A methionine on a helix of Sesamum viridiflorene synthase stands out at this binding site, its flexible, nonpolar side chain meeting every CDR loop of the starting nanobody. All structures and binding outcomes described here are computational predictions, with no experimental measurement behind them.

Target sequence: MAAATNVTDTLPNYVRPPITNYSPSMWGDAFTSFSFDDKVQEKYAESIQELKHQVRSMLMTEGSTTIEKLILVDTIERLGVGYHFEQEIEDQLREIFRFQSEDKELQDNYDLFTTALQFRVLRQHRYSVSCYVFNKFKGADGKFEETLTSDVKGLLSLYEAANVRIHGEDILEDAVGFTADHLKRMVQQLEPPLQYQVKRALEQPLHRGVARVEARHYISVYGWTDHKMKYF

Starting nanobody: QVQLQESGGGLVQAGGSLRLSCAASGTISGLNIMGWYRQAPGKEREFVATILRSGTTSYADSVKGRFTISRDNAKNTVYLQMNSLKPEDTAVYYCAVKDFGYLFTTYWGQGTQVTVSS

A model of the two together, with the target as the first chain:
Amino acid sequence: MAAATNVTDTLPNYVRPPITNYSPSMWGDAFTSFSFDDKVQEKYAESIQELKHQVRSMLMTEGSTTIEKLILVDTIERLGVGYHFEQEIEDQLREIFRFQSEDKELQDNYDLFTTALQFRVLRQHRYSVSCYVFNKFKGADGKFEETLTSDVKGLLSLYEAANVRIHGEDILEDAVGFTADHLKRMVQQLEPPLQYQVKRALEQPLHRGVARVEARHYISVYGWTDHKMKYF
Amino acid sequence: QVQLQESGGGLVQAGGSLRLSCAASGTISGLNIMGWYRQAPGKEREFVATILRSGTTSYADSVKGRFTISRDNAKNTVYLQMNSLKPEDTAVYYCAVKDFGYLFTTYWGQGTQVTVSS
Repeated sequence: MAAATNVTDTLPNYVRPPITNYSPSMWGDAFTSFSFDDKVQEKYAESIQELKHQVRSMLMTEGSTTIEKLILVDTIERLGVGYHFEQEIEDQLREIFRFQSEDKELQDNYDLFTTALQFRVLRQHRYSVSCYVFNKFKGADGKFEETLTSDVKGLLSLYEAANVRIHGEDILEDAVGFTADHLKRMVQQLEPPLQYQVKRALEQPLHRGVARVEARHYISVYGWTDHKMKYF
Repeated sequence: QVQLQESGGGLVQAGGSLRLSCAASGTISGLNIMGWYRQAPGKEREFVATILRSGTTSYADSVKGRFTISRDNAKNTVYLQMNSLKPEDTAVYYCAVKDFGYLFTTYWGQGTQVTVSS
């Protein structure tokens, strides 16, 4: 059983920073200070355009992995600024969906986190990804493998993916129950910021069509203020 | 935990040069922007230069042609070569890393003073 051992190979250098040890940045200030006067607006308008250019370049960079691009798209949409990059996002997701359909061996090697992230992001953009991509995480009894419960990031990703299900998708109905049960039991043992992510996800399942509500929740967890998001 | 350690600031005569460096300790994602910002007394912090992991750079108009940003991805270190310094370049210079990983985060250094005498 080697499926779980592939998780770290797809995101080997990713480490979540603690929420309490970072501060909102000049980046946030460049986005959020846009309302004062014409001179301030001119200054931050140039910085915002440069920041937009940099994010576009990151989206289009040939050296980025599919997983990195999915994380970037998810991040900028949770921040409520995806509308600045609609074409770039669509171009990248169209390519990702094409590869998802064409490279079954690579898809079979994706861990729970990556499979769920890809499913959710593509579904949020109306791509018809089969919910049976999750079959590989089920045992012979048709139930999700209990070994997944040690993978909190994967469980959270699956929980969020299951929230974009349509009626009749029993595997995702099962996923909601499975992930919610385990996340609720372990949440008090988690360290910030993962603890806060899990609490937020359990209390307020995402309403995918309301980016500003999502951004407000994302801001409160990750240290941004309402003022800073007003100008992103 | 990512911590930024800046070095290279100091006092220099107009027309001189300084090289700032900033090393990030800890793990950052491959989705990051490294940069330099500065704040003169009584003024707001302003953008100086940024560099993507790909090597793509951007500069404020006031420093174009005089400052060069570079980075060493293996060491997670960003540099700012400042040539032809002017008294108006006097400021505290801050290193920053904008990490677009799963939990978007910006890390700031403590700042290093650059003083350009006339």

Residues are numbered sequentially along each chain, not by an antibody scheme. Each design makes one mutation in the current lead, which at first is the starting nanobody.

## Design 1: Ile33Tyr

Ile33, in the binder's CDR1, rests against target Gln54 and Met58. What does Ile33Tyr do?

Prediction: The design is predicted to bind much more weakly, and no reliable pose emerges. The tyrosine ring may be too large for a space that suits isoleucine.

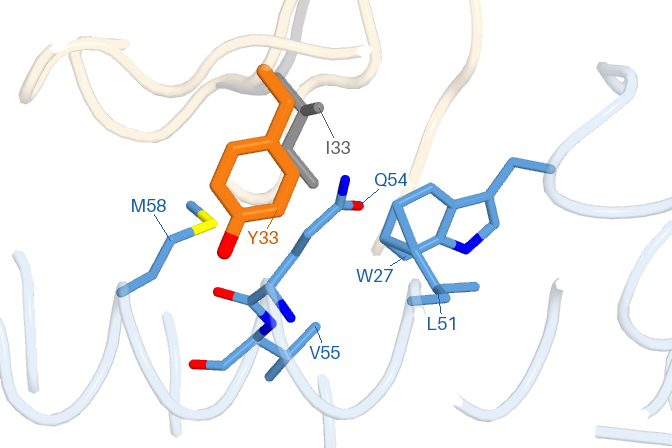
Ile33Tyr overlaid on the earlier pose near target Gln54 and Met58, with the old side chain gray, the new one orange and target residues blue. Dashes in these pictures mark polar contacts in a single prediction; some don't hold up in repeat predictions, and the text doesn't count them.

## Design 2: Leu103Phe

Leu103 in CDR3 lies against target Pro193 and Gln197. How does Leu103Phe compare?

Prediction: Computed binding is about the same, so leucine stays. Phenylalanine keeps both contacts and adds target Leu194, but the pose shifts. Binder Gly101 loses its backbone hydrogen bond to target Thr75, and binder Leu52 trades target Gln54 for Ser57. The gains and losses may cancel.

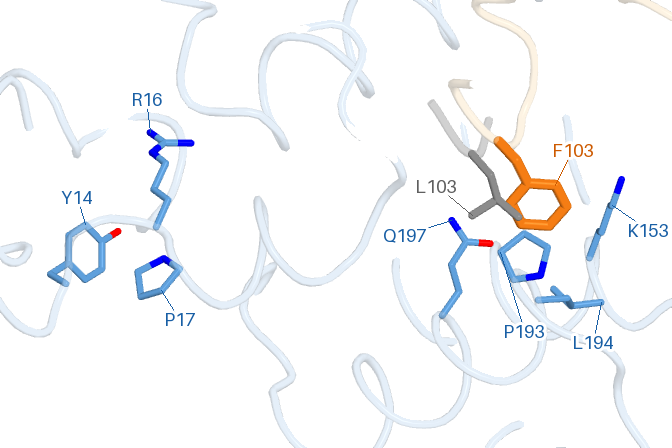
Leu103Phe with target Pro193, Leu194 and Gln197.

## Design 3: Gly30Ser

Gly30 in CDR1 only grazes target Glu68. What follows from Gly30Ser?

Prediction: The mutation is predicted to boost binding greatly, and this design becomes the current lead. Serine forms a hydrogen bond to Glu68, and the pose adjusts. Its small hydroxyl group probably gives the carboxylate a partner without crowding it.

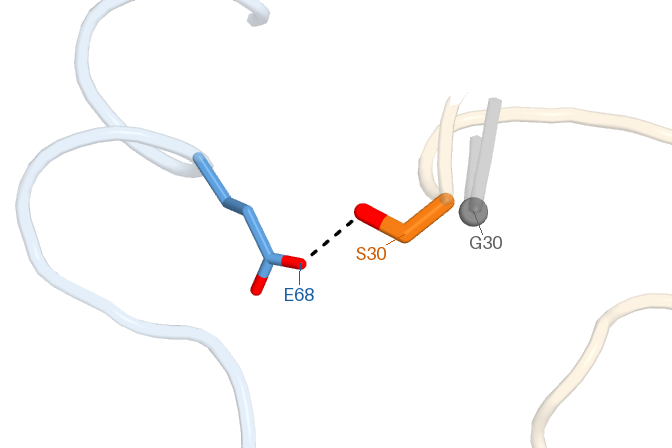
Gly30Ser with target Glu68.

## Design 4: Ile51Thr

Ile51 in CDR2 makes only marginal contact with target Gln54. Does Ile51Thr matter?

Prediction: Little change in binding is expected, and the current lead stands. Threonine is just as loosely engaged with Gln54, suggesting that this side chain contributes little to the interface.

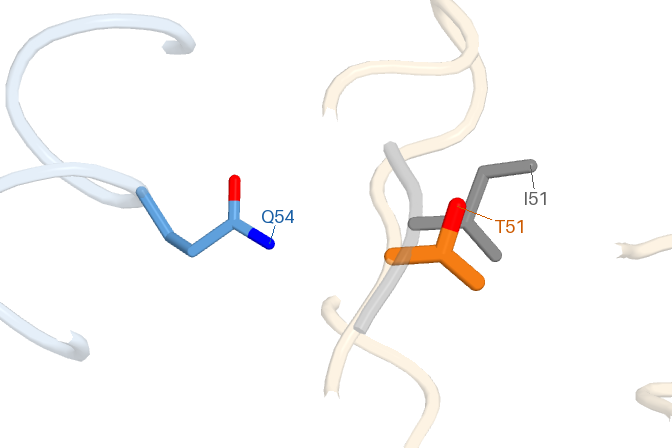
Ile51Thr with target Gln54.

## Design 5: Phe100Leu

Phe100 in CDR3 sits among target Val55, Met58, Leu72, Thr75 and Ile76, with a backbone hydrogen bond to Thr75. How does Phe100Leu fare?

Prediction: This design is predicted to bind far more weakly and cannot be placed with confidence. Leucine is still hydrophobic, but probably fills this nonpolar patch less completely than a broad ring.

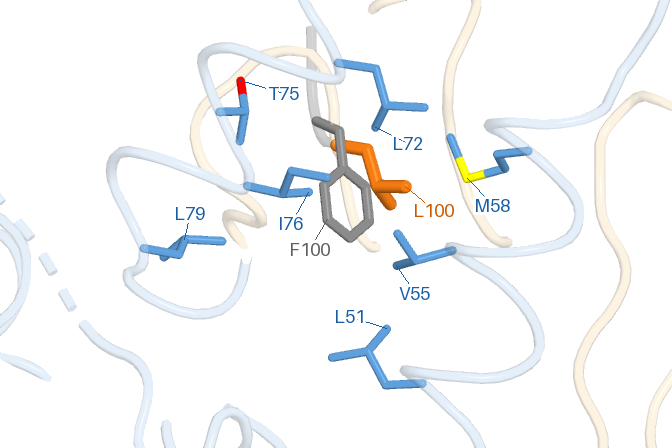
Phe100Leu overlaid on the earlier pose among target Val55, Met58, Leu72 and Ile76.

## Design 6: Phe100Met

Phe100Met puts a flexible chain where the same ring meets target Met58, Leu72 and their neighbors. What is the effect?

Prediction: The mutation is predicted to diminish binding sharply, leaving the pose uncertain. Methionine has reach, but apparently cannot reproduce the ring's flat, rigid packing surface.

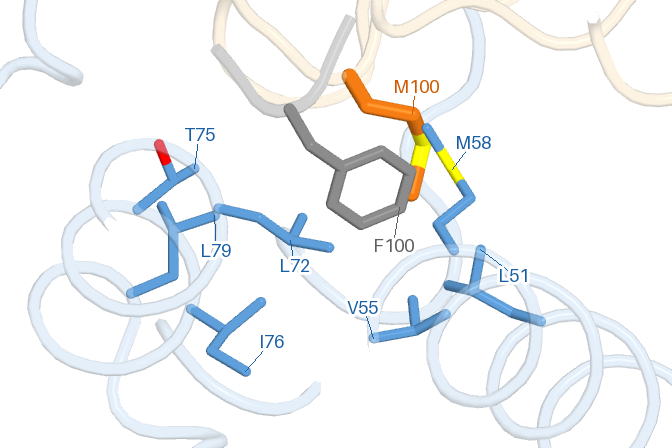
Phe100Met with target Val55, Met58, Leu72 and Ile76.

## Design 7: Phe100Glu

What happens when Phe100Glu replaces the ring lying against target Val55, Leu72 and Ile76 with an acidic side chain?

Prediction: The nanobody is expected to bind much more weakly, with no dependable pose. Besides losing the ring's packing, it would probably have to strip water from a charge among nonpolar neighbors.

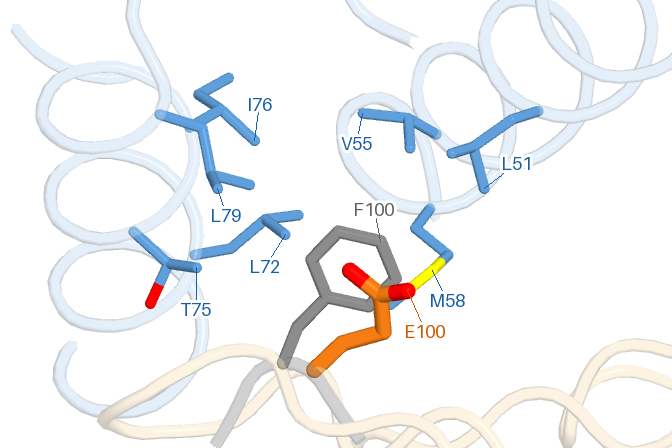
Phe100Glu overlaid on the earlier pose among target Val55, Leu72 and Ile76.

## Design 8: Phe104Asp

Phe104 in CDR3 leans on target Leu79. What comes of Phe104Asp?

Prediction: Computed binding is greatly diminished, and the bound arrangement is unresolved. Short, charged aspartate is probably a poor substitute for a large ring against leucine.

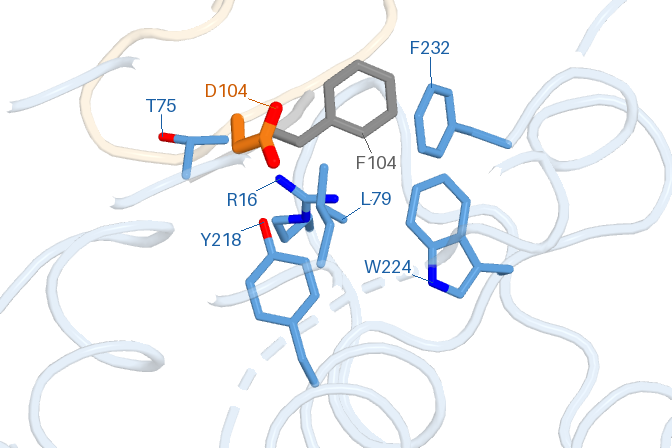
Phe104Asp overlaid on the earlier pose near target Leu79 and Tyr218.

## Design 9: Leu52Phe

In the current lead, Leu52 of CDR2 contacts target Gln54, Ser57 and Met58. How does Leu52Phe affect binding?

Prediction: It is predicted to diminish binding severely, and no trustworthy pose is found. The ring may be too bulky to lie against this stretch of helix.

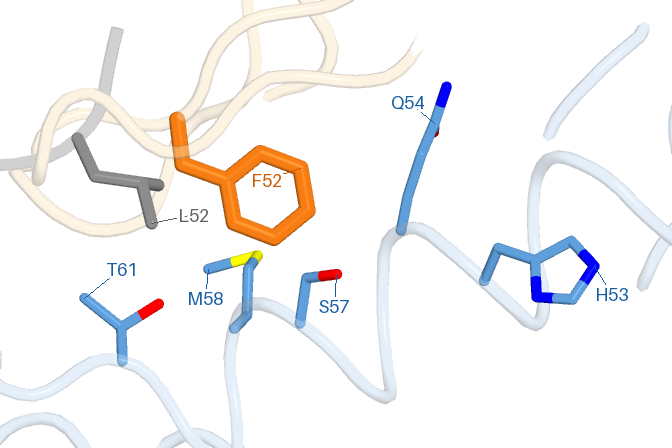
Leu52Phe with target Gln54, Ser57 and Met58.

## Design 10: Ile33Gln

Binder Ile33 still touches target Gln54 and Met58. What does the polar amide of Ile33Gln bring?

Prediction: The design is predicted to bind far more weakly, without a settled pose. Glutamine and tyrosine are both longer and more polar than isoleucine, so this spot seems to need a compact hydrophobic group.

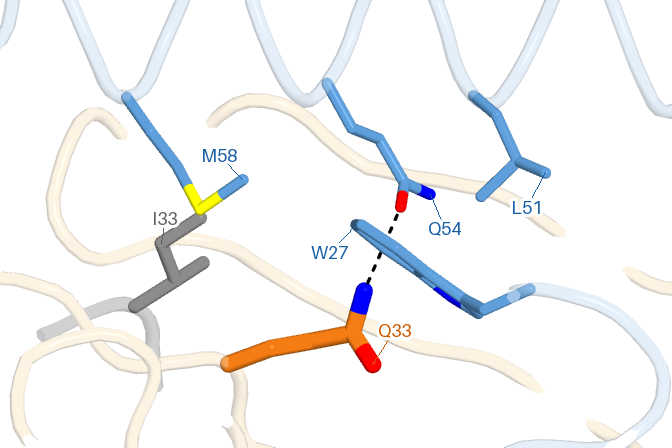
Ile33Gln with target Trp27, Leu51, Gln54 and Met58.

## Design 11: Phe100Thr

Phe100Thr introduces a small, branched side chain where the ring contacts target Met58, Thr75 and nearby residues. What is the result?

Prediction: Modelled binding is strongly diminished, and the nanobody's placement is unreliable. Leucine, methionine, glutamate and threonine differ widely, so their shared outcome points to the loss of the ring's size and shape.

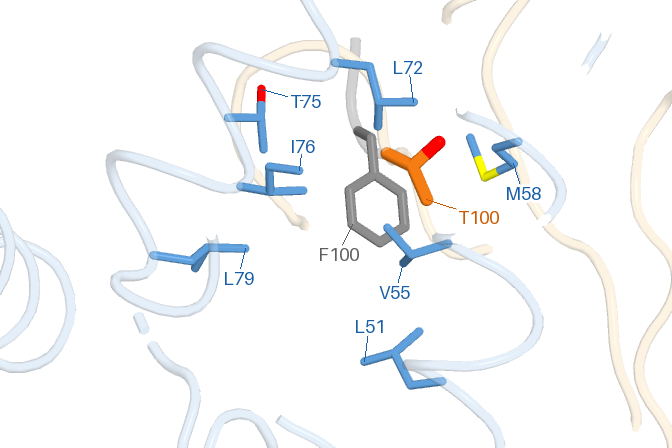
Phe100Thr overlaid on the earlier pose among target Met58, Leu72 and Thr75.

## Design 12: Tyr102Glu

In the current lead, Tyr102 of CDR3 rests on target Lys153, Leu194 and Gln197 and hydrogen bonds to Gln197. How does Tyr102Glu fare?

Prediction: This design is predicted to bind more tightly and becomes the current lead, retaining Gly30Ser. Glutamate forms a salt bridge with Lys153 and lies against target Phe113. The pose shifts, and binder Leu31 loses contact with target Met58. The charge pair probably outweighs the lost contacts: unlike the acids at binder positions 100 and 104, this one finds a positive partner.

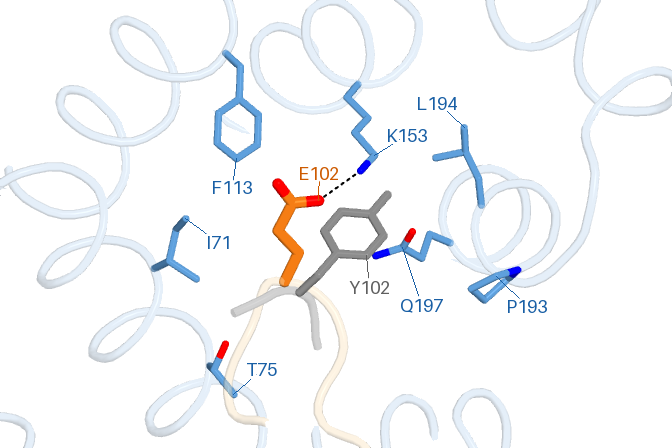
Tyr102Glu with target Phe113, Lys153 and Gln197.

## Design 13: Thr56Gln

Thr56 in CDR2 lightly brushes target Gln54 and Ser57. What does the longer side chain of Thr56Gln do?

Prediction: The design is predicted to bind more weakly, so threonine stays. Glutamine hydrogen bonds to target His53 and Ser57, and binder Leu31 regains target Met58. In the shifted pose, however, binder Thr50 loses its hydrogen bond to target Glu50. The new bonds may not repay that loss and the cost of ordering a flexible side chain.

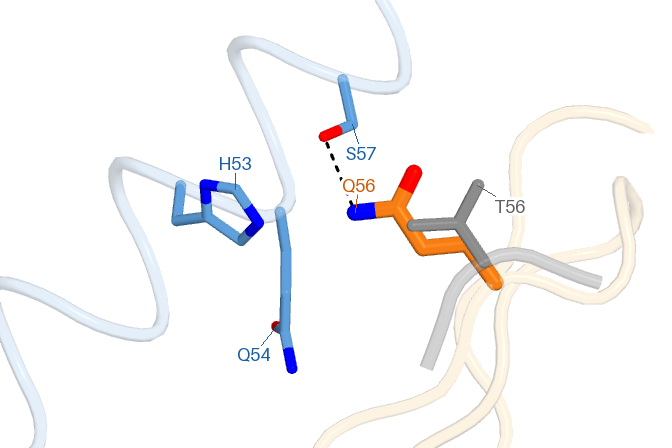
Thr56Gln with target His53, Gln54 and Ser57.

## Design 14: Leu52Ile

Binder Leu52 lies along target Gln54, Ser57 and Met58. What happens when Leu52Ile moves its branch point?

Prediction: The mutation is predicted to boost binding and joins Gly30Ser and Tyr102Glu in the current lead. Isoleucine touches the same residues, but the pose shifts. Binder Thr50 gains a backbone hydrogen bond to target Gln54, and binder Thr56 settles against target Ser57. A different shape, without phenylalanine's extra bulk, may seat CDR2 more snugly.

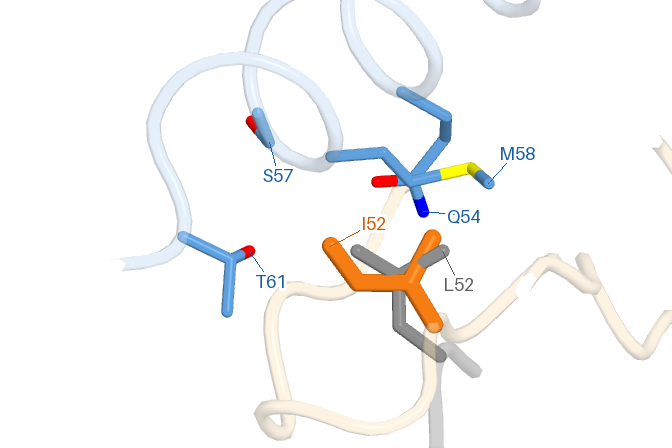
Leu52Ile with target Gln54, Ser57 and Met58.

## Design 15: Phe104Ile

Binder Phe104 now contacts target Leu79 and Tyr218, with a backbone hydrogen bond to Tyr218. How does Phe104Ile compare?

Prediction: It is expected to bind much more weakly and is not kept. Isoleucine touches target Thr75 and Leu79 but loses Tyr218. As the pose moves, binder Phe100 loses its packing against target Thr75 and Ile76 and its backbone hydrogen bond to Thr75. Taken with Phe104Asp, this suggests that the ring helps hold CDR3 in place.

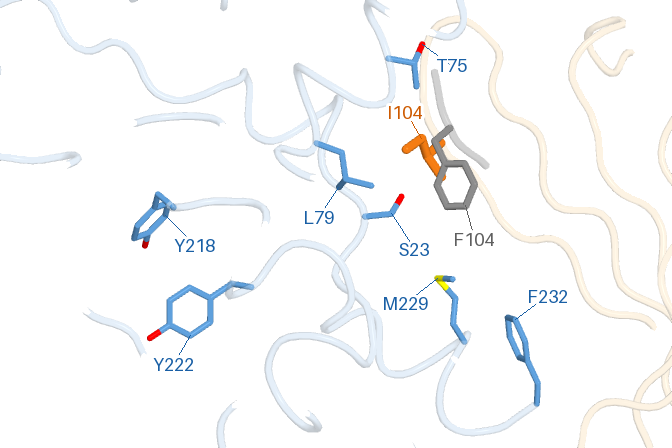
Phe104Ile with target Thr75, Leu79 and Tyr218.

## The final design

Design 14 is the best overall. It carries Gly30Ser, Leu52Ile and Tyr102Glu, has a confidently modelled interface, and is predicted to bind far more tightly than the starting nanobody.

Final sequence: QVQLQESGGGLVQAGGSLRLSCAASGTISSLNIMGWYRQAPGKEREFVATIIRSGTTSYADSVKGRFTISRDNAKNTVYLQMNSLKPEDTAVYYCAVKDFGELFTTYWGQGTQVTVSS

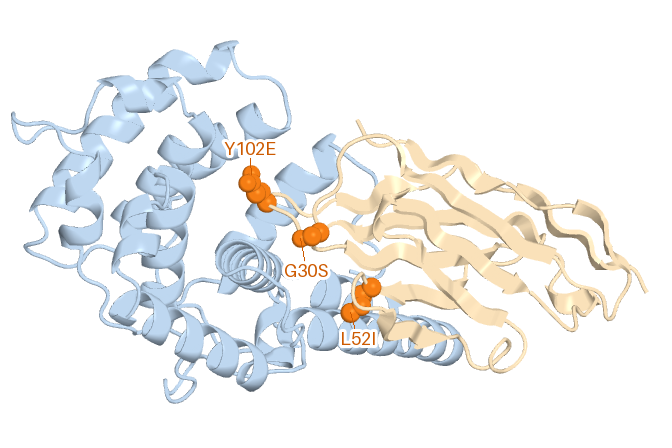
The whole final complex, with the target pale blue, the binder pale orange and side chains that differ from the start as orange spheres.

## What this target wants

The predictions favor a closely fitted hydrophobic core. Binder position 100 prefers phenylalanine against target Val55, Met58, Leu72 and Ile76, as does position 104 against target Leu79 and Tyr218. Beside target Gln54 and Met58, isoleucine is the best of the residues tried at binder positions 33 and 52.

Around that core, they favor polar groups with matching partners: serine at binder position 30 for target Glu68, and glutamate at 102 for target Lys153. Binder positions 51 and 103 each tolerate the one alternative tried.

The predictions argue against replacing either core phenylalanine, even with another hydrophobic residue, and against rings at binder positions 33 and 52 or glutamine at 33 and 56. An added hydrogen bond is best judged alongside whatever it displaces elsewhere in the interface.